User: The target is a bifunctional inhibitor/plant lipid transfer protein/seed storage helical domain-containing protein from Mesangiospermae.

Target sequence: MAKKNSYYYYTLVGLMVTLLIMVEGTRAGLINLCNMNEDDLSTCKPAVTKPNPVDPPPPACCEVLKKADLSCLCSYKESPMLPALGIDPDLAMGLPPKCNLPLPQSCQGS

Starting minibinder: SDEEEFEKLAKLFIAHIILIIAALGYNVDDLVRKEGGKDAATQAEIAIPYAEKVIKEEEERMKKEKKKSKNRVILLENLKFFVELLKDFLN

Structure prediction before any mutation:
């Protein structure tokens, strides 16, 4: 149990370092997820960030979602990476229908 | 419960490792797909070999480069640290 508190500390410190570098490095377009680069992801971020998500999604967001691998996005549904990036998982899964795009059956849960 | 918190913390380590790999410019979609729905021990068995491959590739790349990106060096050292930390955590 004593090791557990140390591991939380290391995780938080490491996450802060990684996030700071990603903010500085985003101009390089280093991150690509499900056929969406970092610029693409940023167009949708206002629609998937609490407390006041933009609704309807920005038109640019809907355009990039047309090119995205929507079933791939489902794989991230329960990943802690989404909260780490400031993305609400439930808002993210509701996004394709708001753009009149199909939500793959695998995203709809059981 | 302590078991639920242990599982949650291990998954946070693994997610952080994956995030560093993505920040280095590698695509992680296949890795995330393979880990989906698995317990933390299984996720680590999948993620650690992949992270070690990335570490080797980045070290080889940096040997060839005259100029080294400070951010990439920090990310690589962070990746190495958390891979070893994850191994220790699950031991």
């Amino acid at each position: 149990m004593a090791k557990k508190n140390s591991y939380y500390y290391y995780t938080l410190v490491g996450l802060m370092v990684t996030l700071l570098i990603m903010v500085e490095g985003t101009r390089a377009g280093l991150i690509n997820l499900c056929n969406m680069n970092e610029d693409d992801l940023s167009t949708c971020k206002p629609a998937v960030t609490k407390p006041n998500p933009v609704d309807p999604p920005p038109p640019a967001c809907c355009e990039v979602l047309k090119k995205a691998d929507l079933s791939c996005l489902c794989s991230y549904k329960e990943s802690p990476m989404l909260p780490a990036l400031g993305i609400d998982p439930d808002l993210a899964m509701g996004l394709p229908p708001k753009c009149n795009l199909p939500l793959p059956q695998s995203c709809q849960g059981s | 419960s302590d078991e639920e918190e242990f599982e949650k913390l291990a998954k946070l380590f693994i997610a952080h490792i994956i995030l560093i790999i993505a920040a280095l410019g590698y695509n992680v979609d296949d890795l995330v797909r393979k880990e989906g729905g698995k317990d933390a021990a299984t996720q680590a068995e999948i993620a650690i070999p992949y992270a070690e491959k990335v570490i080797k590739e980045e070290e080889e790349r940096m040997k060839k480069e005259k100029k080294k990106s400070k951010n990439r060096v920090i990310l690589l050292e962070n990746l190495k640290f958390f891979v070893e930390l994850l191994k220790d955590f699950l031991n």

Advisor: All structures and binding effects here come from computation, not measurement.

User: Is F13Y/F82Q an upgrade over the starting design for binding?

Advisor: Yes, it's a predicted upgrade and becomes the reference. On binder helix 1, Tyr13 keeps phenylalanine's packing against target Tyr7 and Thr11 and adds a hydrogen bond to the Tyr7 backbone. On helix 4, Gln82 only grazes target Tyr10, Thr11 and Gly14, where Phe82 packs. The new bond may help, but neither mutation is tested alone.

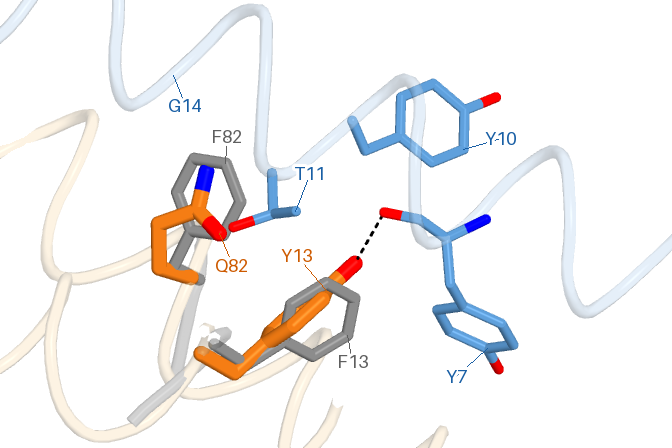
F13Y/F82Q near target Tyr7, Tyr10, Thr11 and Gly14, with old side chains gray, new ones orange and target residues blue. The close-ups each come from a single predicted structure, whose polar contacts are dashed; some don't hold up in repeat predictions, and the text doesn't count them.

User: F6D/A22M would impair recognition of the target. True?

Advisor: Not true; predicted recognition improves, and both helix 1 mutations carry forward. Phe6 has no stable contact, whereas Asp6 forms a salt bridge with target Lys4. Ala22 hardly reaches target Ile31, while the binder's longer Met22 rests against Ile31 and Met81. Charge pairing, hydrophobic contact or both could account for the gain.

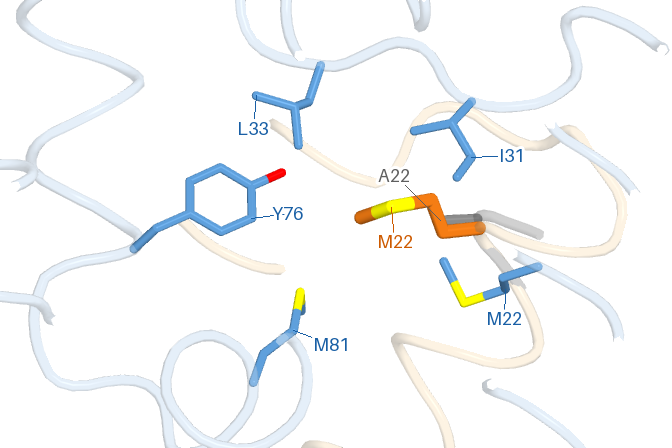
A22M among target Met22, Ile31, Leu33, Tyr76 and Met81.

User: Compare the I18G variant with the reference: which binds more tightly?

Advisor: The I18G variant is predicted to, so it becomes the reference. Ile18 on helix 1 lies against target Met81, which glycine scarcely reaches, and binder Met22 loses its Met81 contact too. These losses don't explain the improvement.

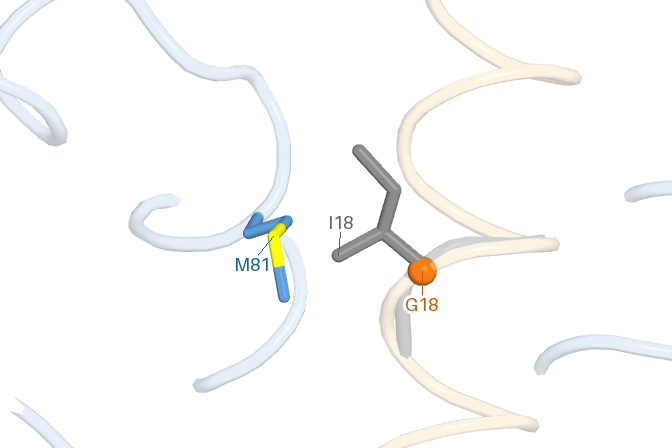
I18G beside target Met81.

User: Is H16E/M22A an upgrade?

Advisor: No, it's a large predicted downgrade. His16 on helix 1 hydrogen-bonds to the side chains of target Thr11 and Thr18 and the backbone of Thr11, Gly14 and Leu15. Glu16 keeps only part of that network and probably puts a charge in poorly suited surroundings. Ala22 also gives up the packing on target Ile31, so either mutation may contribute.

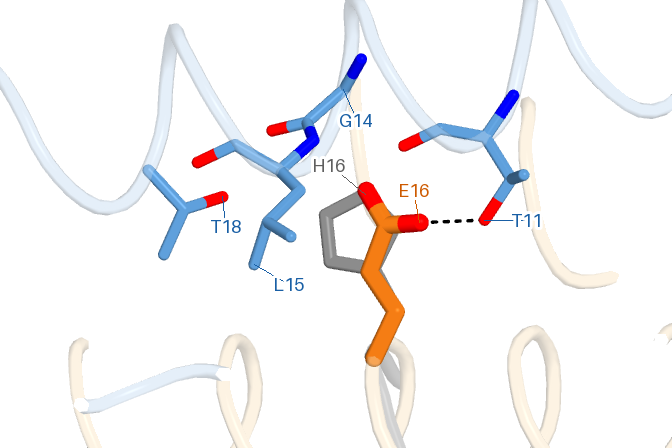
H16E with target Thr11, Gly14, Leu15 and Thr18.

User: F89D would impair recognition. True?

Advisor: True, modelled recognition is impaired. Phe89 on helix 4 packs against target Tyr7, while Asp89 only brushes it, and binder Tyr13 loses its bond to that residue's backbone. A small, charged side chain seems a poor partner for the aromatic ring.

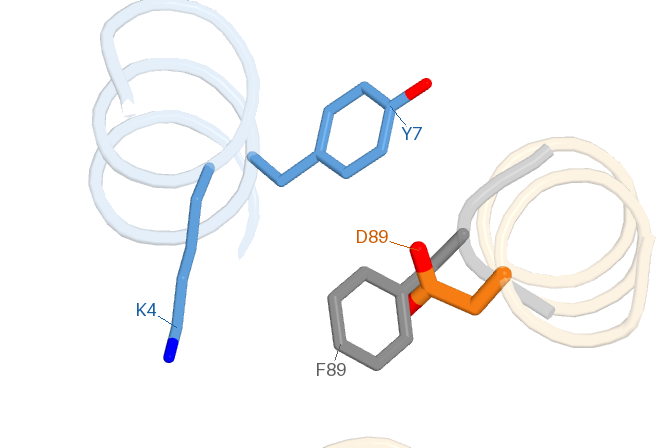
F89D near target Lys4 and Tyr7.

User: Which binds more tightly, D2Q/G25R or the reference?

Advisor: The reference, by a wide predicted margin. Asp2 on helix 1 only skims target Lys4, as loop residue Gly25 does target Leu30. The variant has no reliable modelled placement, so contacts can't explain the loss. Arginine might crowd the interface or distort a turn that needs glycine, but its effect isn't isolated.

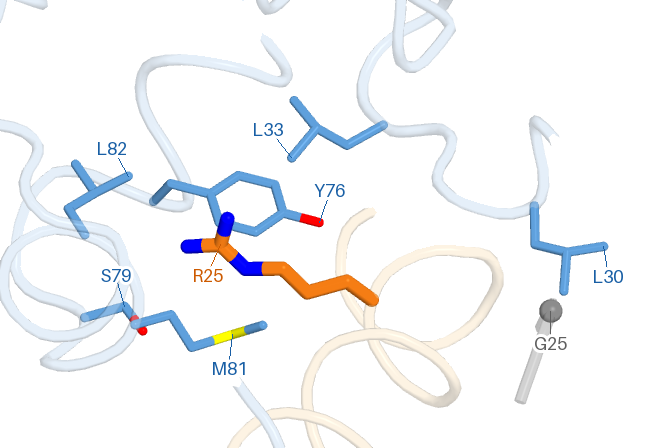
G25R, overlaid on the reference pose, near target Leu30, Leu33, Tyr76 and Met81.

User: Is F81V an upgrade over the reference?

Advisor: No, it's a sideways move in the predictions, and the reference stays. Phe81 on helix 4 leans on target Tyr10, whereas Val81 makes no lasting contact. That aromatic pairing appears dispensable.

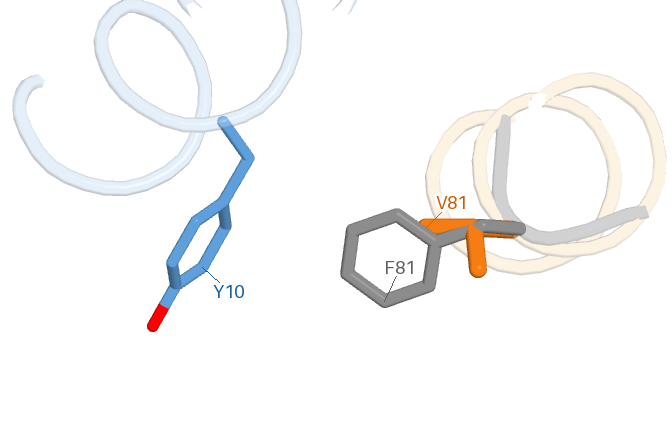
F81V beside target Tyr10.

User: M22D/N27L would impair recognition. True?

Advisor: True, predicted recognition is severely impaired. In the reference, binder Met22 touches target Ile31, and loop residue Asn27 hydrogen-bonds to the backbone of target Asn32. The variant can't be placed with confidence. Plausibly, aspartate suits the hydrophobic patch poorly and leucine's side chain can't supply the bond, though their shares are unknown.

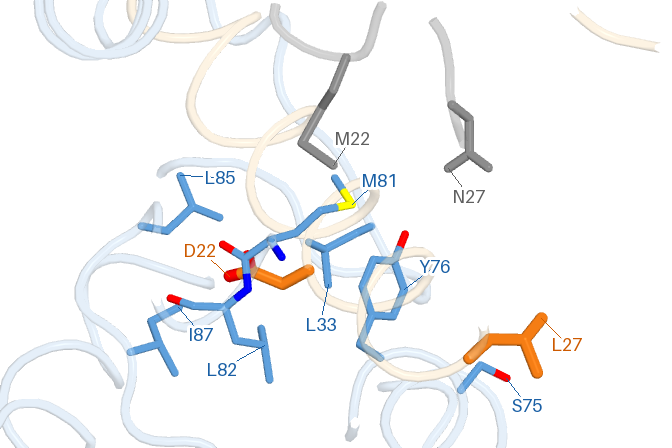
M22D/N27L, overlaid on the reference pose, near target Leu33, Ser75, Tyr76 and Met81.

User: Compare I20A with the reference: which binds more tightly?

Advisor: The reference is expected to, by far. Ile20 on helix 1 packs against target Thr18, which alanine hardly reaches. The larger hydrophobic side chain probably fills space there and may also support the binder's own fold.

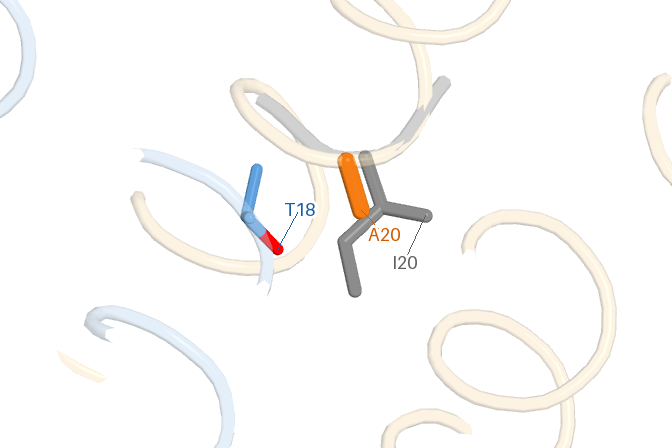
I20A beside target Thr18.

User: Is E5K an upgrade?

Advisor: No, it's a steep computed downgrade. Glu5 on helix 1 forms a salt bridge with target Lys4 in the starting design, but only grazes Lys4 and Tyr8 in the reference. Lys5 finds no steady partner, and binder Leu12 and Ala15 lose some packing. Repulsion from target Lys4 is a plausible cause, since charges interact without touching.

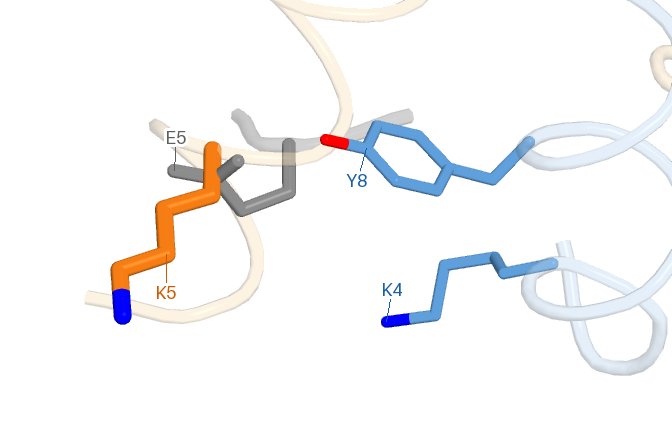
E5K near target Lys4 and Tyr8.

User: A15M would impair recognition. True?

Advisor: Not true; predicted recognition stays steady, and the reference is kept. Ala15 on helix 1 already meets target Pro80 and Met81, and Met15 extends to Ala84 as well. There seems to be room for a longer side chain, with no clear reward.

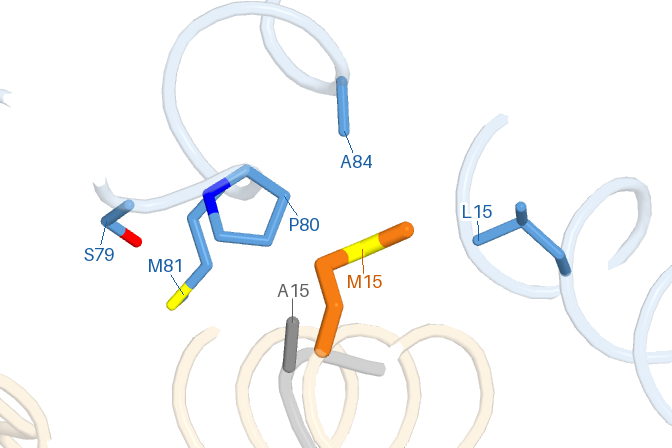
A15M among target Leu15, Ser79, Pro80, Met81 and Ala84.

User: Which binds more tightly, Y13Q/F89I or the reference?

Advisor: The reference does, as modelled. Gln13 hydrogen-bonds to target Thr11 but gives up tyrosine's packing and its bond to the target Tyr7 backbone. Binder His16 and Gln82 lose their bonds to the Thr11 side chain, while Ile89 still contacts Tyr7. Aromatic rings may cover this surface better, but the two effects aren't separated.

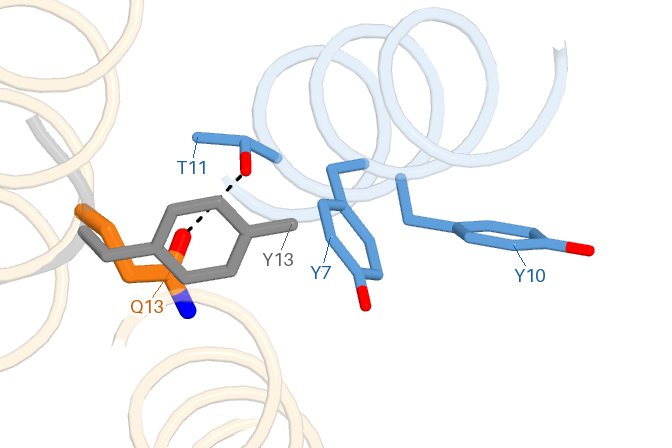
Y13Q with target Tyr7, Tyr10 and Thr11.

User: Is H16S an upgrade?

Advisor: No, it's a predicted downgrade. Ser16 only brushes target Thr11 and Leu15, losing histidine's hydrogen bonds and its packing against Gly14 and Leu15. Serine is polar but apparently too short to span this stretch of target helix.

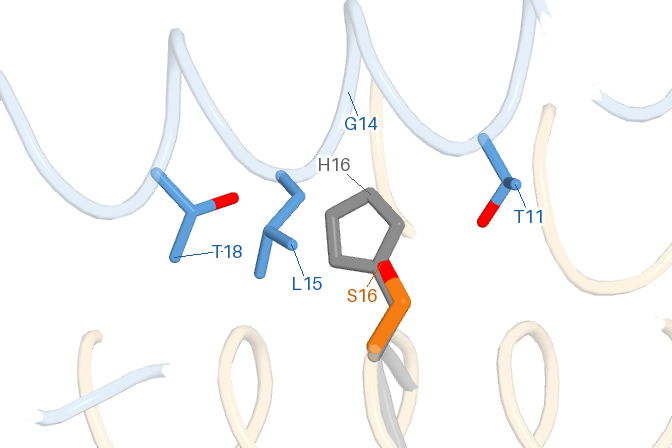
H16S with target Thr11, Gly14, Leu15 and Thr18.

User: I20T/Q82H would impair recognition. True?

Advisor: True, computed recognition falls sharply. Thr20 replaces packing on target Thr18 with a hydrogen bond. Gln82 bonds to target Thr11 in the current reference, whereas His82 makes only glancing contact. Together with I20A, this suggests that position 20 needs hydrophobic bulk, although His82 may share the blame.

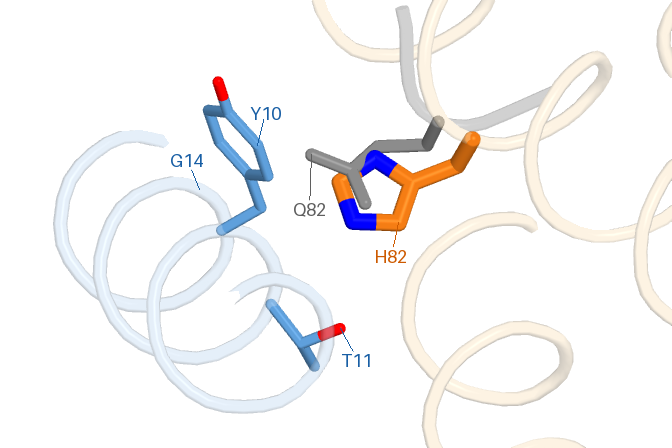
Q82H near target Tyr10, Thr11 and Gly14.

User: Compare M22A/F81N with the reference: which binds more tightly?

Advisor: The reference is predicted to. Ala22 scarcely reaches target Ile31, where methionine packs, and Asn81 loses contact with target Tyr10. Since F81V loses that contact without evident cost, M22A is the likelier cause, but asparagine could carry its own penalty in a helix.

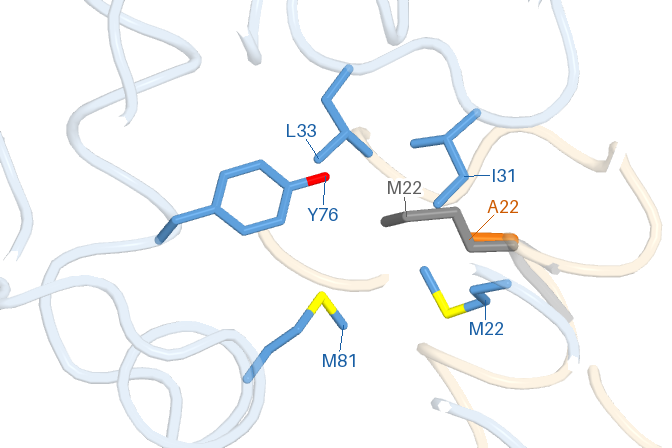
M22A among target Met22, Ile31, Leu33, Tyr76 and Met81.

User: Is H16Y/V32S an upgrade?

Advisor: No, it's a major predicted downgrade. In the reference, His16 holds its hydrogen-bond network, and Val32 on helix 2 sits against target Ser75 and Tyr76. The variant yields no trustworthy bound arrangement. Tyrosine may be too bulky and serine too small and polar, but both ideas are inferences.

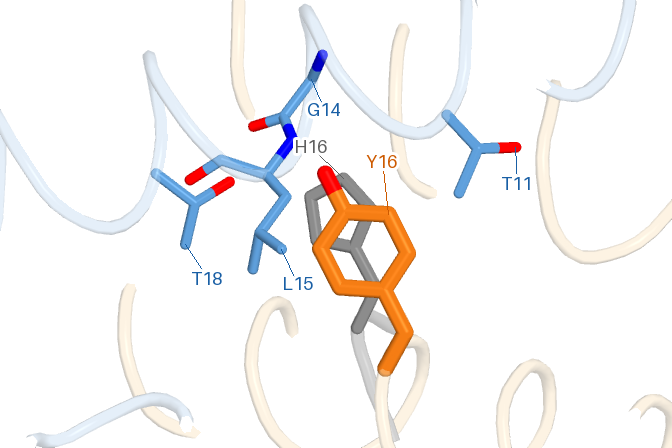
H16Y, overlaid on the reference pose, with target Thr11, Gly14, Leu15 and Thr18.

User: Which design comes out best overall?

Advisor: The one carrying F6D/F13Y/I18G/A22M/F82Q, which is predicted to bind far better than the start and has a confidently modelled interface.

Final sequence: SDEEEDEKLAKLYIAHIGLIIMALGYNVDDLVRKEGGKDAATQAEIAIPYAEKVIKEEEERMKKEKKKSKNRVILLENLKFQVELLKDFLN

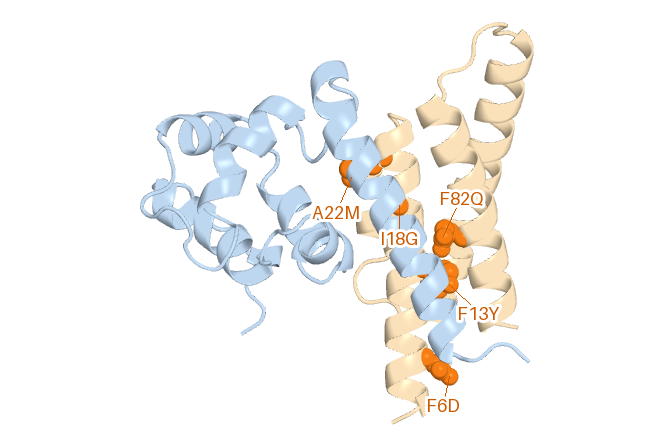
The final complex, with the target pale blue, the binder pale orange and side chains that differ from the start as orange spheres.

User: What does this target want from a binder?

Advisor: The predictions favor close coverage of the target helix running from Lys4 through Thr18. The clearest evidence comes from single mutations in the binder. Position 16 favors histidine, with its hydrogen bonds along that helix. Position 20 favors a bulky hydrophobe, isoleucine, against target Thr18, and position 89 favors phenylalanine over aspartate against target Tyr7. Near target Lys4, position 5 does much better as glutamate than as lysine.

Paired mutations give less direct support to binder Asp6 opposite target Lys4, Tyr13 and Gln82 around target Tyr7 and Thr11, and methionine at 22 against target Ile31. Binder Asn27, Asp29 and Val32 cover a second patch around target Asn32 to Cys34 and Tyr76, though none is tested alone. Glycine is favored over isoleucine at 18 for unclear reasons, while 15 tolerates methionine and 81 tolerates valine.

The predictions argue against a positive charge at binder position 5, a short side chain at 16 or 20, and aspartate at 89. They also disfavor every tested combination that replaces His16, Met22 or the loop's Gly25 in the binder.